An arginine, set on a β-strand amid aromatic, hydroxyl-bearing and acidic side chains, marked the surface examined here. The target was an ACT domain-containing protein from unclassified Spirochaetota, and the binder was a 114-residue nanobody (VHH). All structures and effects on binding were computed, and none was measured.

Target sequence: MIKQVSVFMENRVGRLYHIAKTLGEKKINIRALSLADTSDFGILRLIVDEPDKAIEILKAEKYTVSPTNVLAIEVEDHPGGLSEILGTFDKNAINIEYMYALPKRTGGKAVMIFRFDDAEIEKKLSMAGVKPLKDEDIKTI

Starting nanobody: QVQLVETGGGLVQPGGSLRLSCTASGFPFDIDLNTWYRQAPGKQRELVAVILGVPGRKNYTDSVRGRFTISRDNTKNMVYLQMNSLKPEDTAVYYCNVGGGESWGQGTQVTVSS

Backbone model:
């Protein structure tokens, strides 16, 4: 699994800008992000190059921030590629809590970040023939 | 789909205590965000408490800080809200939420009156 930085944002005006500016000033590279927003709050999900440092920086700025374990999974980068992996999850009764893209510069396959709500997810993925990327793999893309 | 059930509400006198529970039914799972909200009649739903990540970073709205404690038991898929020194203004239906999702339970009524 890889470490996502999760930030709870009750007051959302200007918070995204401040987070991005603060991390940028501290030389933290944002590799991917997803903003989940409800009528009551937002949660910012970040993949960064230095997650522990990012968490310390954002805690110092009084944000409610914590690590979350997520999985990076390669998806075929052609029409229908996403439906193929989602079909595999459906056939194996794997429920996705959320997902978002991890941009990469090299061709071939796309990389998607997944959060699952199943404590036995790694076992189910192995049985389904799905191999998540390791943390070292994420660093080179 | 995750189903949420809030319990532990009731009628209590000012200064009293209640412990709310939130049960997530279904399969064993790992959840990174739990919140408690409350809604009084005719008012907007407001944040009460949050626990984020593992082992869990906690935060509270100012009106309950020092009186309420959010906690989580991952082995039971339970989230709790310990409410001490209750005031009439704490009267509301209390809701839990998981994962920042769109699903809400039916809530549990807390009434604080003399």
């Amino acid at each position: 699994m890889i470490k996502q930085v999760s930030v709870f944002m009750e007051n959302r005006v200007g918070r995204l800008y401040h987070i991005a500016k603060t991390l940028g000033e501290k030389k933290i590279n944002i590799r991917a992000l997803s903003l989940a927003d409800t009528s009551d709050f937002g949660i910012l999900r970040l993949i960064v190059d230095e997650p522990d440092k990012a968490i310390e920086i954002l805690k110092a700025e009084k944000y409610t921030v914590s690590p979350t374990n997520v999985l990076a999974i390669e998806v075929e980068d052609h029409p229908g590629g996403l439906s193929e992996i989602l079909g595999t999850f459906d056939k194996n009764a794997i429920n996705i809590e959320y997902m978002y893209a991890l941009p990469k510069r090299t061709g071939g396959k796309a990389v998607m970040i997944f959060r699952f709500d199943d404590a036995e997810i790694e076992k189910k993925l192995s049985m389904a023939g799905v191999k998540p990327l390791k943390d070292e793999d994420i660093k080179t893309i | 789909q995750v189903q949420l059930v809030e319990t532990g509400g009731g009628l209590v006198q000012p200064g009293g205590s209640l412990r709310l529970s939130c049960t997530a039914s279904g399969f064993p799972f790992d959840i990174d965000l739990n919140t408690w909200y409350r809604q009084a009649p005719g008012k907007q739903r407001e944040l009460v408490a949050v626990i984020l990540g593992v082992p869990g970073r906690k935060n509270y709205t100012d009106s309950v800080r020092g009186r309420f404690t959010i906690s989580r038991d991952n082995t039971k898929n339970m989230v709790y809200l310990q409410m001490n020194s209750l005031k009439p203004e704490d009267t509301a239906v209390y809701y839990c939420n998981v994962g920042g999702g769109e699903s809400w339970g039916q809530g549990t009524q807390v009434t604080v009156s003399s």

Residues were numbered sequentially along each chain, without an antibody numbering scheme. Each round applied substitutions to the current lead, initially the starting nanobody, which could not be placed on the target with confidence.

Round 1 made D30E, lengthening an acidic side chain in the binder's CDR1 loop, where Asp30 had no assignable partner. In the model, the substitution appeared to leave the nanobody worse at binding. Its placement remained uncertain, so no contact explained the decline, and Asp30 was kept.

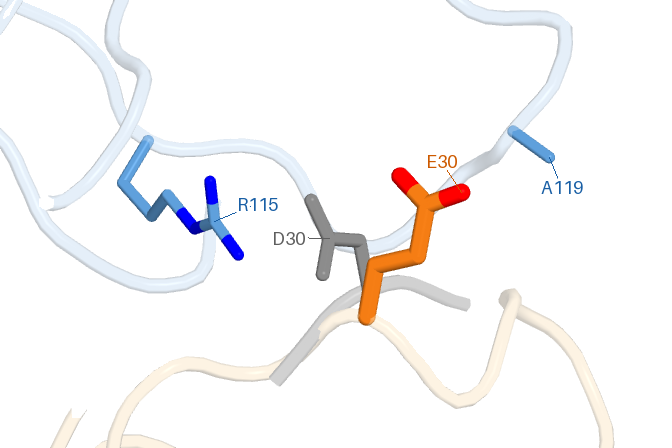
D30E near target Arg115 and Ala119, with the old side chain in gray, the new one in orange and target residues in blue. Dashes in these pictures mark polar contacts in a single prediction; a bond that most other predictions lack is treated as absent in the text.

Round 2 combined D30S and T35I in CDR1, L52R in CDR2 and G99E in CDR3, none at a position with defined contacts. Following these substitutions, the complex showed impaired predicted binding. No reliable binding mode emerged, and the altered charges could not be separated from the added hydrophobicity at position 35. The starting design remained the current lead.

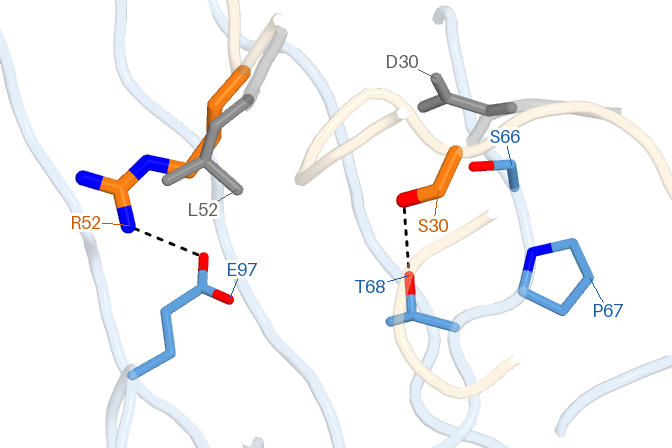
L52R and D30S with target Ser66, Pro67, Thr68 and Glu97, the old binder overlaid on the new pose.

Round 3 introduced V54D, exchanging a CDR2 valine with no established partner for a short acid. Relative to the current lead, the variant was predicted to bind far better, and it was carried forward. The nanobody now had a defined position. Its Asp54 formed a salt bridge with target Arg115, hydrogen-bonded to the backbone of Asn69, rested against Thr68 and paired backbone to backbone with Pro67. The carboxylate probably helped locate the loop through polar interactions that a valine side chain could not make.

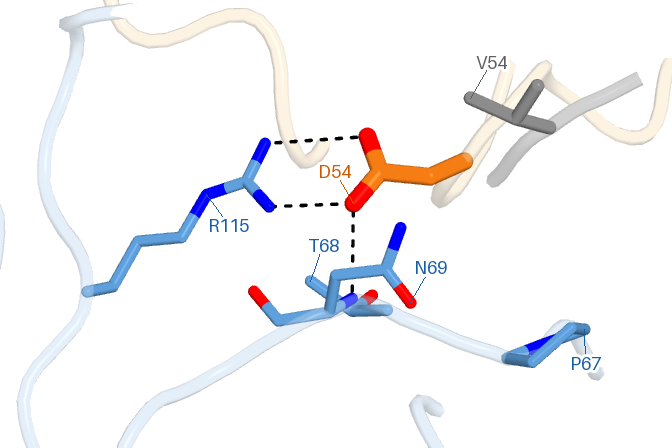
V54D with target Pro67, Thr68, Asn69 and Arg115.

Round 4 tested P28T, D32S, G99D and E102D. Binder Pro28 had lain against target Asp117 and binder Glu102 against Thr38, while Gly99 had no steady partner. Binder Asp32 had formed a salt bridge with target Arg45 and hydrogen bonds with Thr68 and Tyr98. The computed effect on binding was strongly unfavorable, and the set was discarded. The variant no longer docked reliably. Loss of the Asp32 carboxylate was a plausible cause, although the other substitutions could have contributed.

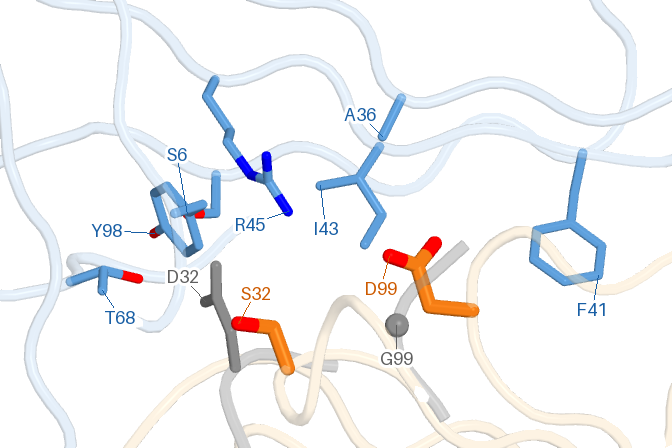
D32S and G99D with target residues including Phe41, Arg45, Thr68 and Tyr98.

Round 5 removed two positive charges from CDR2 through R57A and K58T. Binder Arg57 had pressed against the like-charged target Lys59, whereas binder Lys58 made no persistent contact. The predicted consequence was that binding improved, and both substitutions entered the current lead. Ala57 settled against target Thr64 and Val65, and Thr58 grazed Thr64. The nanobody also shifted, bringing its Phe27 onto target Asp117 and Asp118 and its Pro28 from Asp117 into a backbone hydrogen bond with Ala119. Binder Asp32 lost its salt bridge, and Leu33 left target Phe8. Relief of repulsion near Lys59 probably helped, but neither substitution was tested alone.

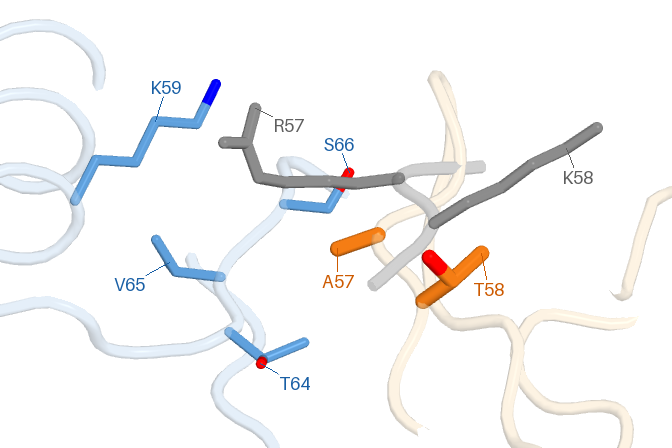
R57A and K58T with target Lys59, Thr64, Val65 and Ser66.

Round 6 comprised I31L, D32E, G53F and D54L. In CDR1, Ile31 had contacted target Asp117, and Asp32 had hydrogen-bonded to Thr68, Glu97 and Tyr98. In CDR2, Gly53 had skimmed target Ser66 through Thr68, and Asp54 had paired with the Pro67 backbone. In the model, these substitutions appeared to leave the binder much worse at binding, and none was retained. Leu31 still met Asp117, Glu32 reached target Gln4, Ser6 and Arg45, and both new CDR2 residues made backbone hydrogen bonds to Ser66. However, Glu32 approached the like-charged Glu97, and the backbone bonds from binder Pro28 to Ala119 and Asp30 to Asp117 disappeared. These costs may have outweighed the new contacts.

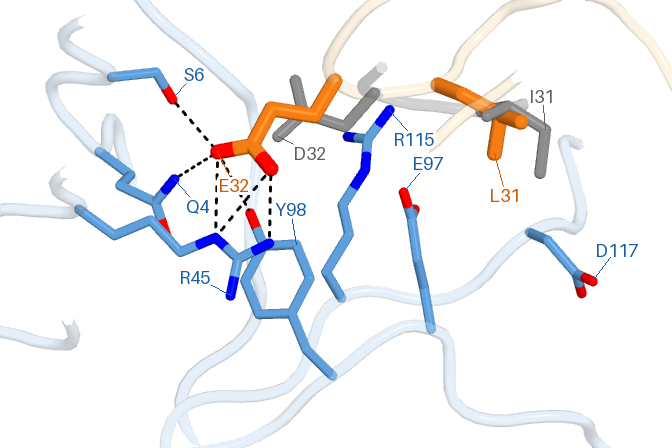
D32E and I31L with target residues including Gln4, Ser6, Arg45, Glu97 and Asp117.

Round 7 paired D32Y with L33N. Binder Asp32 had engaged target Thr68, Glu97 and Tyr98, while its neighbor Leu33 lay on Phe41 and Ile43. Following the substitutions, the complex showed severely impaired predicted binding, and the current lead stood. No dependable arrangement was obtained. A bulky ring in place of a short acid, a polar amide on a hydrophobic patch, or both could have been responsible.

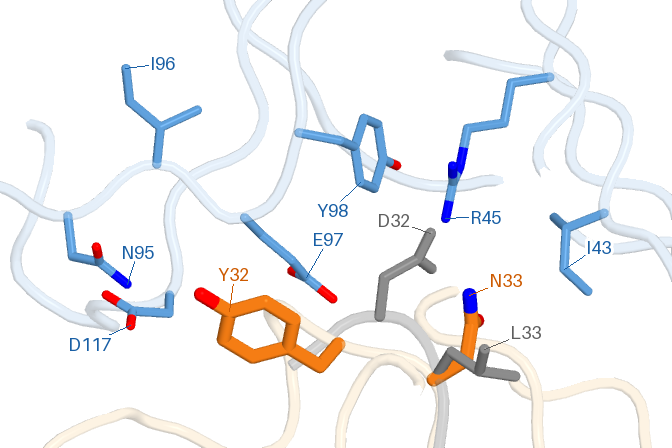
D32Y and L33N overlaid on the earlier design's pose, with target residues including Ile43, Arg45, Glu97 and Tyr98.

Round 8 made A57G, deleting the methyl group of a binder residue that rested on target Thr64 and Val65. Relative to the current lead, the variant was expected to bind worse, so alanine stayed. Gly57 and binder Leu52 each gained a backbone hydrogen bond to target Ser66, but the packing at position 57 was gone. The small nonpolar contact, or alanine's lower flexibility, was probably worth more than those bonds.

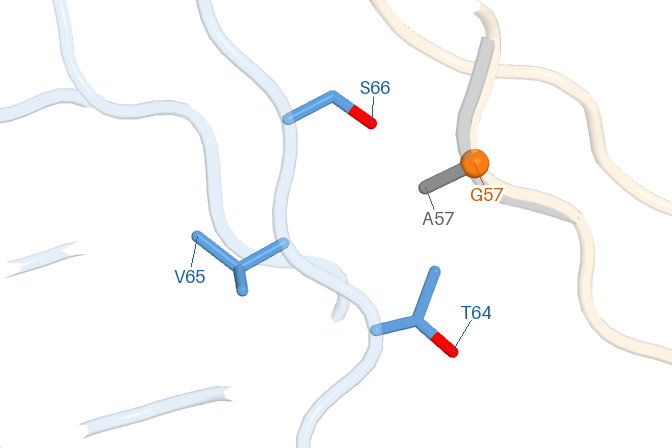
A57G with target Thr64, Val65 and Ser66.

Round 9 examined D32L alone, at the binder position hydrogen-bonded to target Thr68, Glu97 and Tyr98. Its modelled effect on binding was strongly unfavorable, and it was dropped. The nanobody could no longer be positioned with confidence. Because leucine roughly resembles aspartate in shape but lacks its charge and hydrogen-bond acceptors, the result suggested that filling this space was not enough.

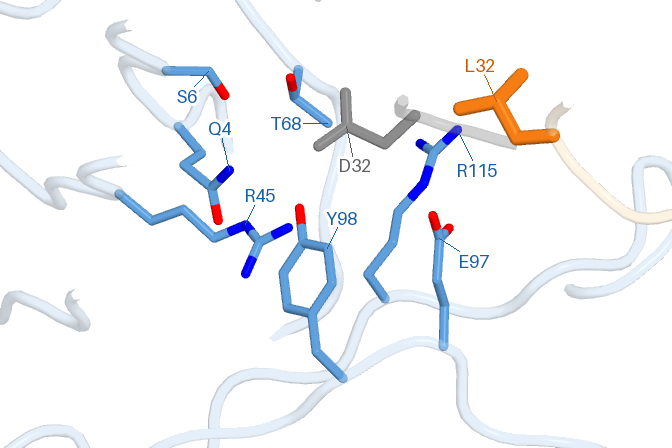
D32L overlaid on the earlier design's pose, with target residues including Arg45, Thr68 and Tyr98.

Round 10 introduced P28A where the binder's backbone had bonded to that of target Ala119. The predicted consequence was that binding held about level, and the current lead kept its proline. Ala28 only brushed target Asp117 through Ala119, and binder Phe27 left Asp118, while binder Tyr37 gained contact with Asp40. These changes may have offset one another, and the proline ring did not seem essential.

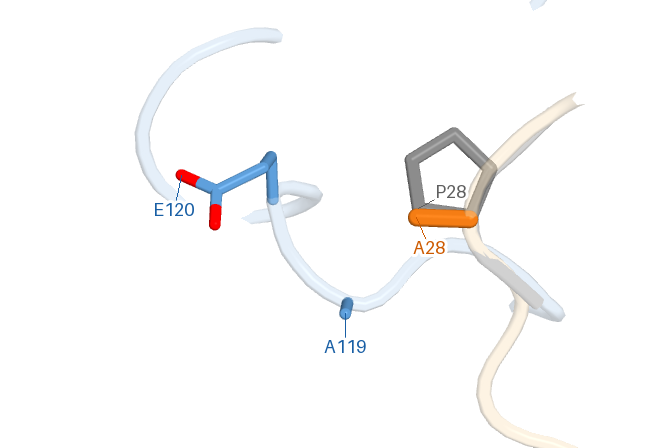
P28A with target Ala119 and Glu120.

Round 11 combined I31G, L52I, P55D and G99E. Binder Ile31 had touched target Asp117, and Leu52 had covered target Ser6, Val7, Phe8 and Ile43. Binder Pro55 had engaged Ser66 and Pro67, and Gly99 had scarcely reached Glu97. In the model, the set appeared to leave the nanobody better at binding, and all four substitutions were adopted. Glu99 formed a salt bridge with target Arg45 and lay against Glu97 and Tyr98. Binder Asp32 regained its own bridge to Arg45, and Asp54 gained packing against Pro67 and Thr68. Gly31 made only glancing contacts, Ile52 kept Ser6 and Ile43, and Asp55 preserved the proline's interactions. The pair of acids around Arg45 offered a likely explanation, although no single substitution could be credited.

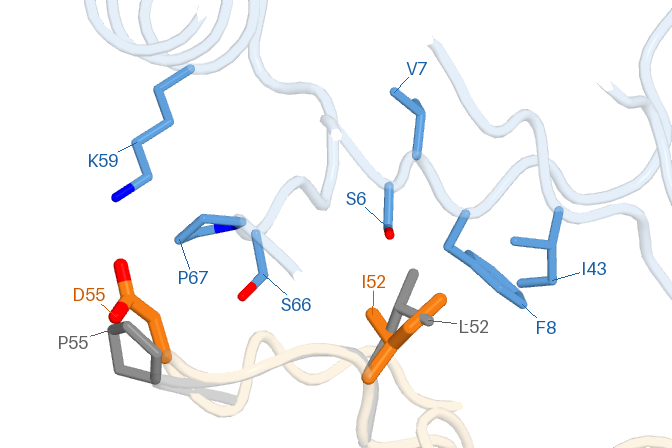
L52I and P55D with target residues including Ser6, Phe8, Ile43, Ser66 and Pro67.

Round 12 tested D30N, G31N, G53R and A57L. Binder Asp30 had formed a salt bridge with target Arg115, paired with the Asp117 backbone and touched Ala119. Both glycines had lain lightly against the target, and Ala57 had rested on Thr64 and Val65. Following these substitutions, computed binding was greatly impaired, and the variant was set aside. It had no well-defined placement. Neutralizing Asp30 and crowding three small positions were both possible causes.

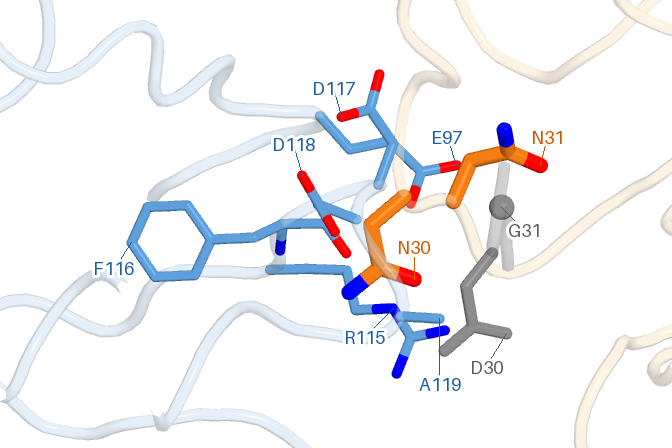
D30N and G31N overlaid on the earlier design's pose, with target Glu97 and Arg115 through Ala119.

Round 13 made D32A, truncating the binder side chain that now linked target Arg45, Thr68 and Tyr98. Relative to the current lead, the variant was predicted to bind far worse, and Asp32 was retained. Ala32 merely grazed target Arg115. Nearby, binder Pro28 lost its bond to Ala119, Phe29 its contact with Asp117, and Asp30 its salt bridge to Arg115. A new bridge from binder Asp55 to target Lys59 did not compensate. Asp32 therefore seemed to hold much of CDR1 in place.

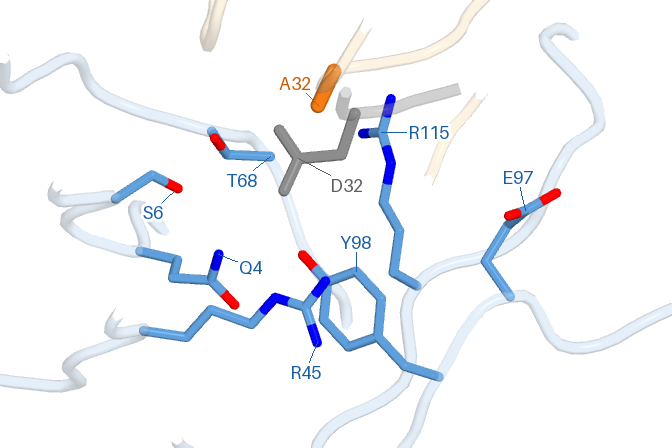
D32A with target residues including Arg45, Thr68, Tyr98 and Arg115.

Round 14 altered length while conserving charge, through D32E and E99D. Both original binder residues had contacted target Arg45 and Tyr98, and Asp32 had also hydrogen-bonded to Thr68 and Glu97. The predicted effect on binding was unfavorable, leaving the current lead unchanged. Glu32 kept the salt bridge and the Tyr98 bond, but traded its other hydrogen bonds for ones to target Gln4 and Ser6. Asp99 lost Arg45 and sat near the negative Glu97. Binder Leu47, Ile52 and Asn59 lost contact with target Phe41, Ile43 and Phe8, respectively, although Ile52 gained Phe8. Reach apparently mattered as well as charge, though the two substitutions were not separated.

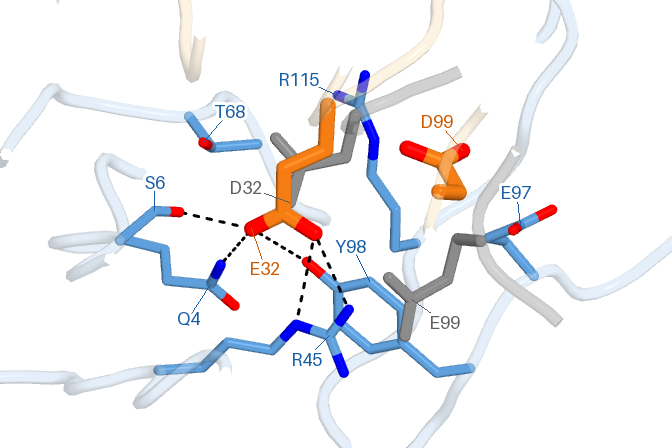
D32E and E99D with target residues including Gln4, Ser6, Arg45, Glu97 and Tyr98.

Round 15 comprised F29D, D30V, D32I and D54Y. Binder Phe29 had leaned on target Asp117, while Asp30 and Asp32 had paired with Arg115 and Arg45, respectively. Binder Asp54 had bonded along the target strand from Ser66 to Asn69. The modelled consequence was that binding worsened sharply, and the set was rejected. No trustworthy complex remained, plausibly because three interacting carboxylates were removed while a new one was placed beside the acidic Asp117.

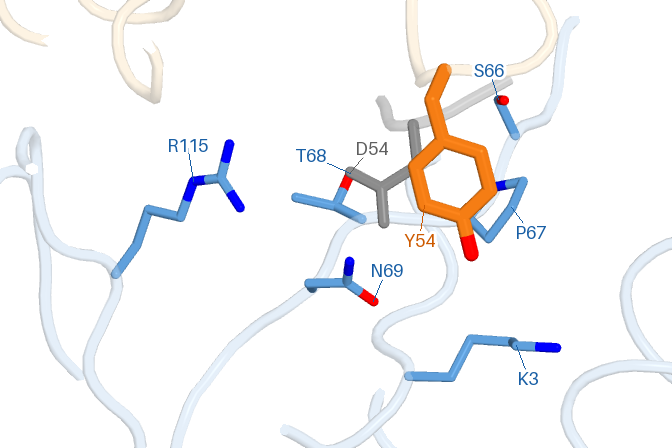
D54Y with target Lys3, Ser66 through Asn69, and Arg115.

Round 16 introduced L33F, enlarging the binder residue that lay on target Phe41 and Ile43. In the model, it appeared to leave the nanobody worse at binding, and leucine was kept. Phe33 retained both partners, and binder Ile52 gained target Val7 and Thr64. However, binder Phe27 and Phe29 came away from Asp117, and Pro28 lost its bond to Ala119. The larger ring may have been accommodated by displacing the start of CDR1.

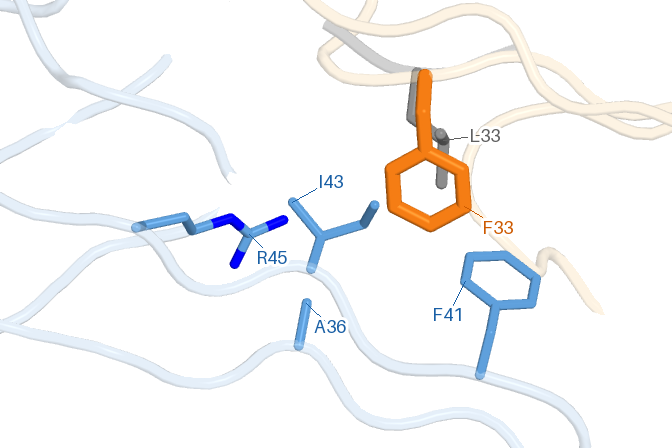
L33F with target Ala36, Phe41, Ile43 and Arg45.

The best design overall was that of round 11, carrying I31G, L52I, V54D, P55D, R57A, K58T and G99E. It had a confidently modelled interface and was predicted to bind far better than the starting nanobody.

Final nanobody: QVQLVETGGGLVQPGGSLRLSCTASGFPFDGDLNTWYRQAPGKQRELVAVIIGDDGATNYTDSVRGRFTISRDNTKNMVYLQMNSLKPEDTAVYYCNVEGGESWGQGTQVTVSS

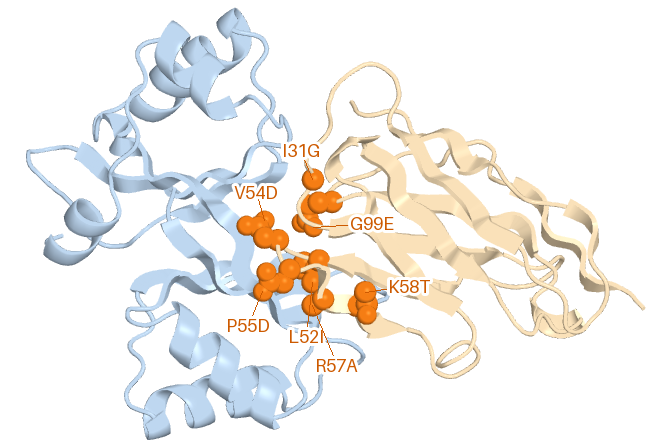
The whole final complex, with the target in pale blue, the binder in pale orange and side chains that differ from the start as orange spheres.

Taken together, the predictions favored precisely placed acids on the binder. The clearest cases were Asp32, facing target Arg45, Thr68 and Tyr98, and Asp54, running along Ser66 to Asn69. Binder Glu99 opposite Arg45 and Asp30 opposite Arg115 fitted the same pattern, on less direct evidence. Beside this polar network, binder Leu33, Thr35, Leu47, Val50 and Ile52 covered the hydrophobic patch of target Phe8, Phe41 and Ile43, while binder residues 27 to 30 lay along the loop bearing Asp117 and Ala119. Alanine suited position 57, against target Thr64 and Val65. The predictions argued against removing the carboxylate at position 32, enlarging Leu33 to phenylalanine or reducing Ala57 to glycine. More tentatively, they disfavored a shorter acid at position 99 and like charges beside target Lys59 or Glu97.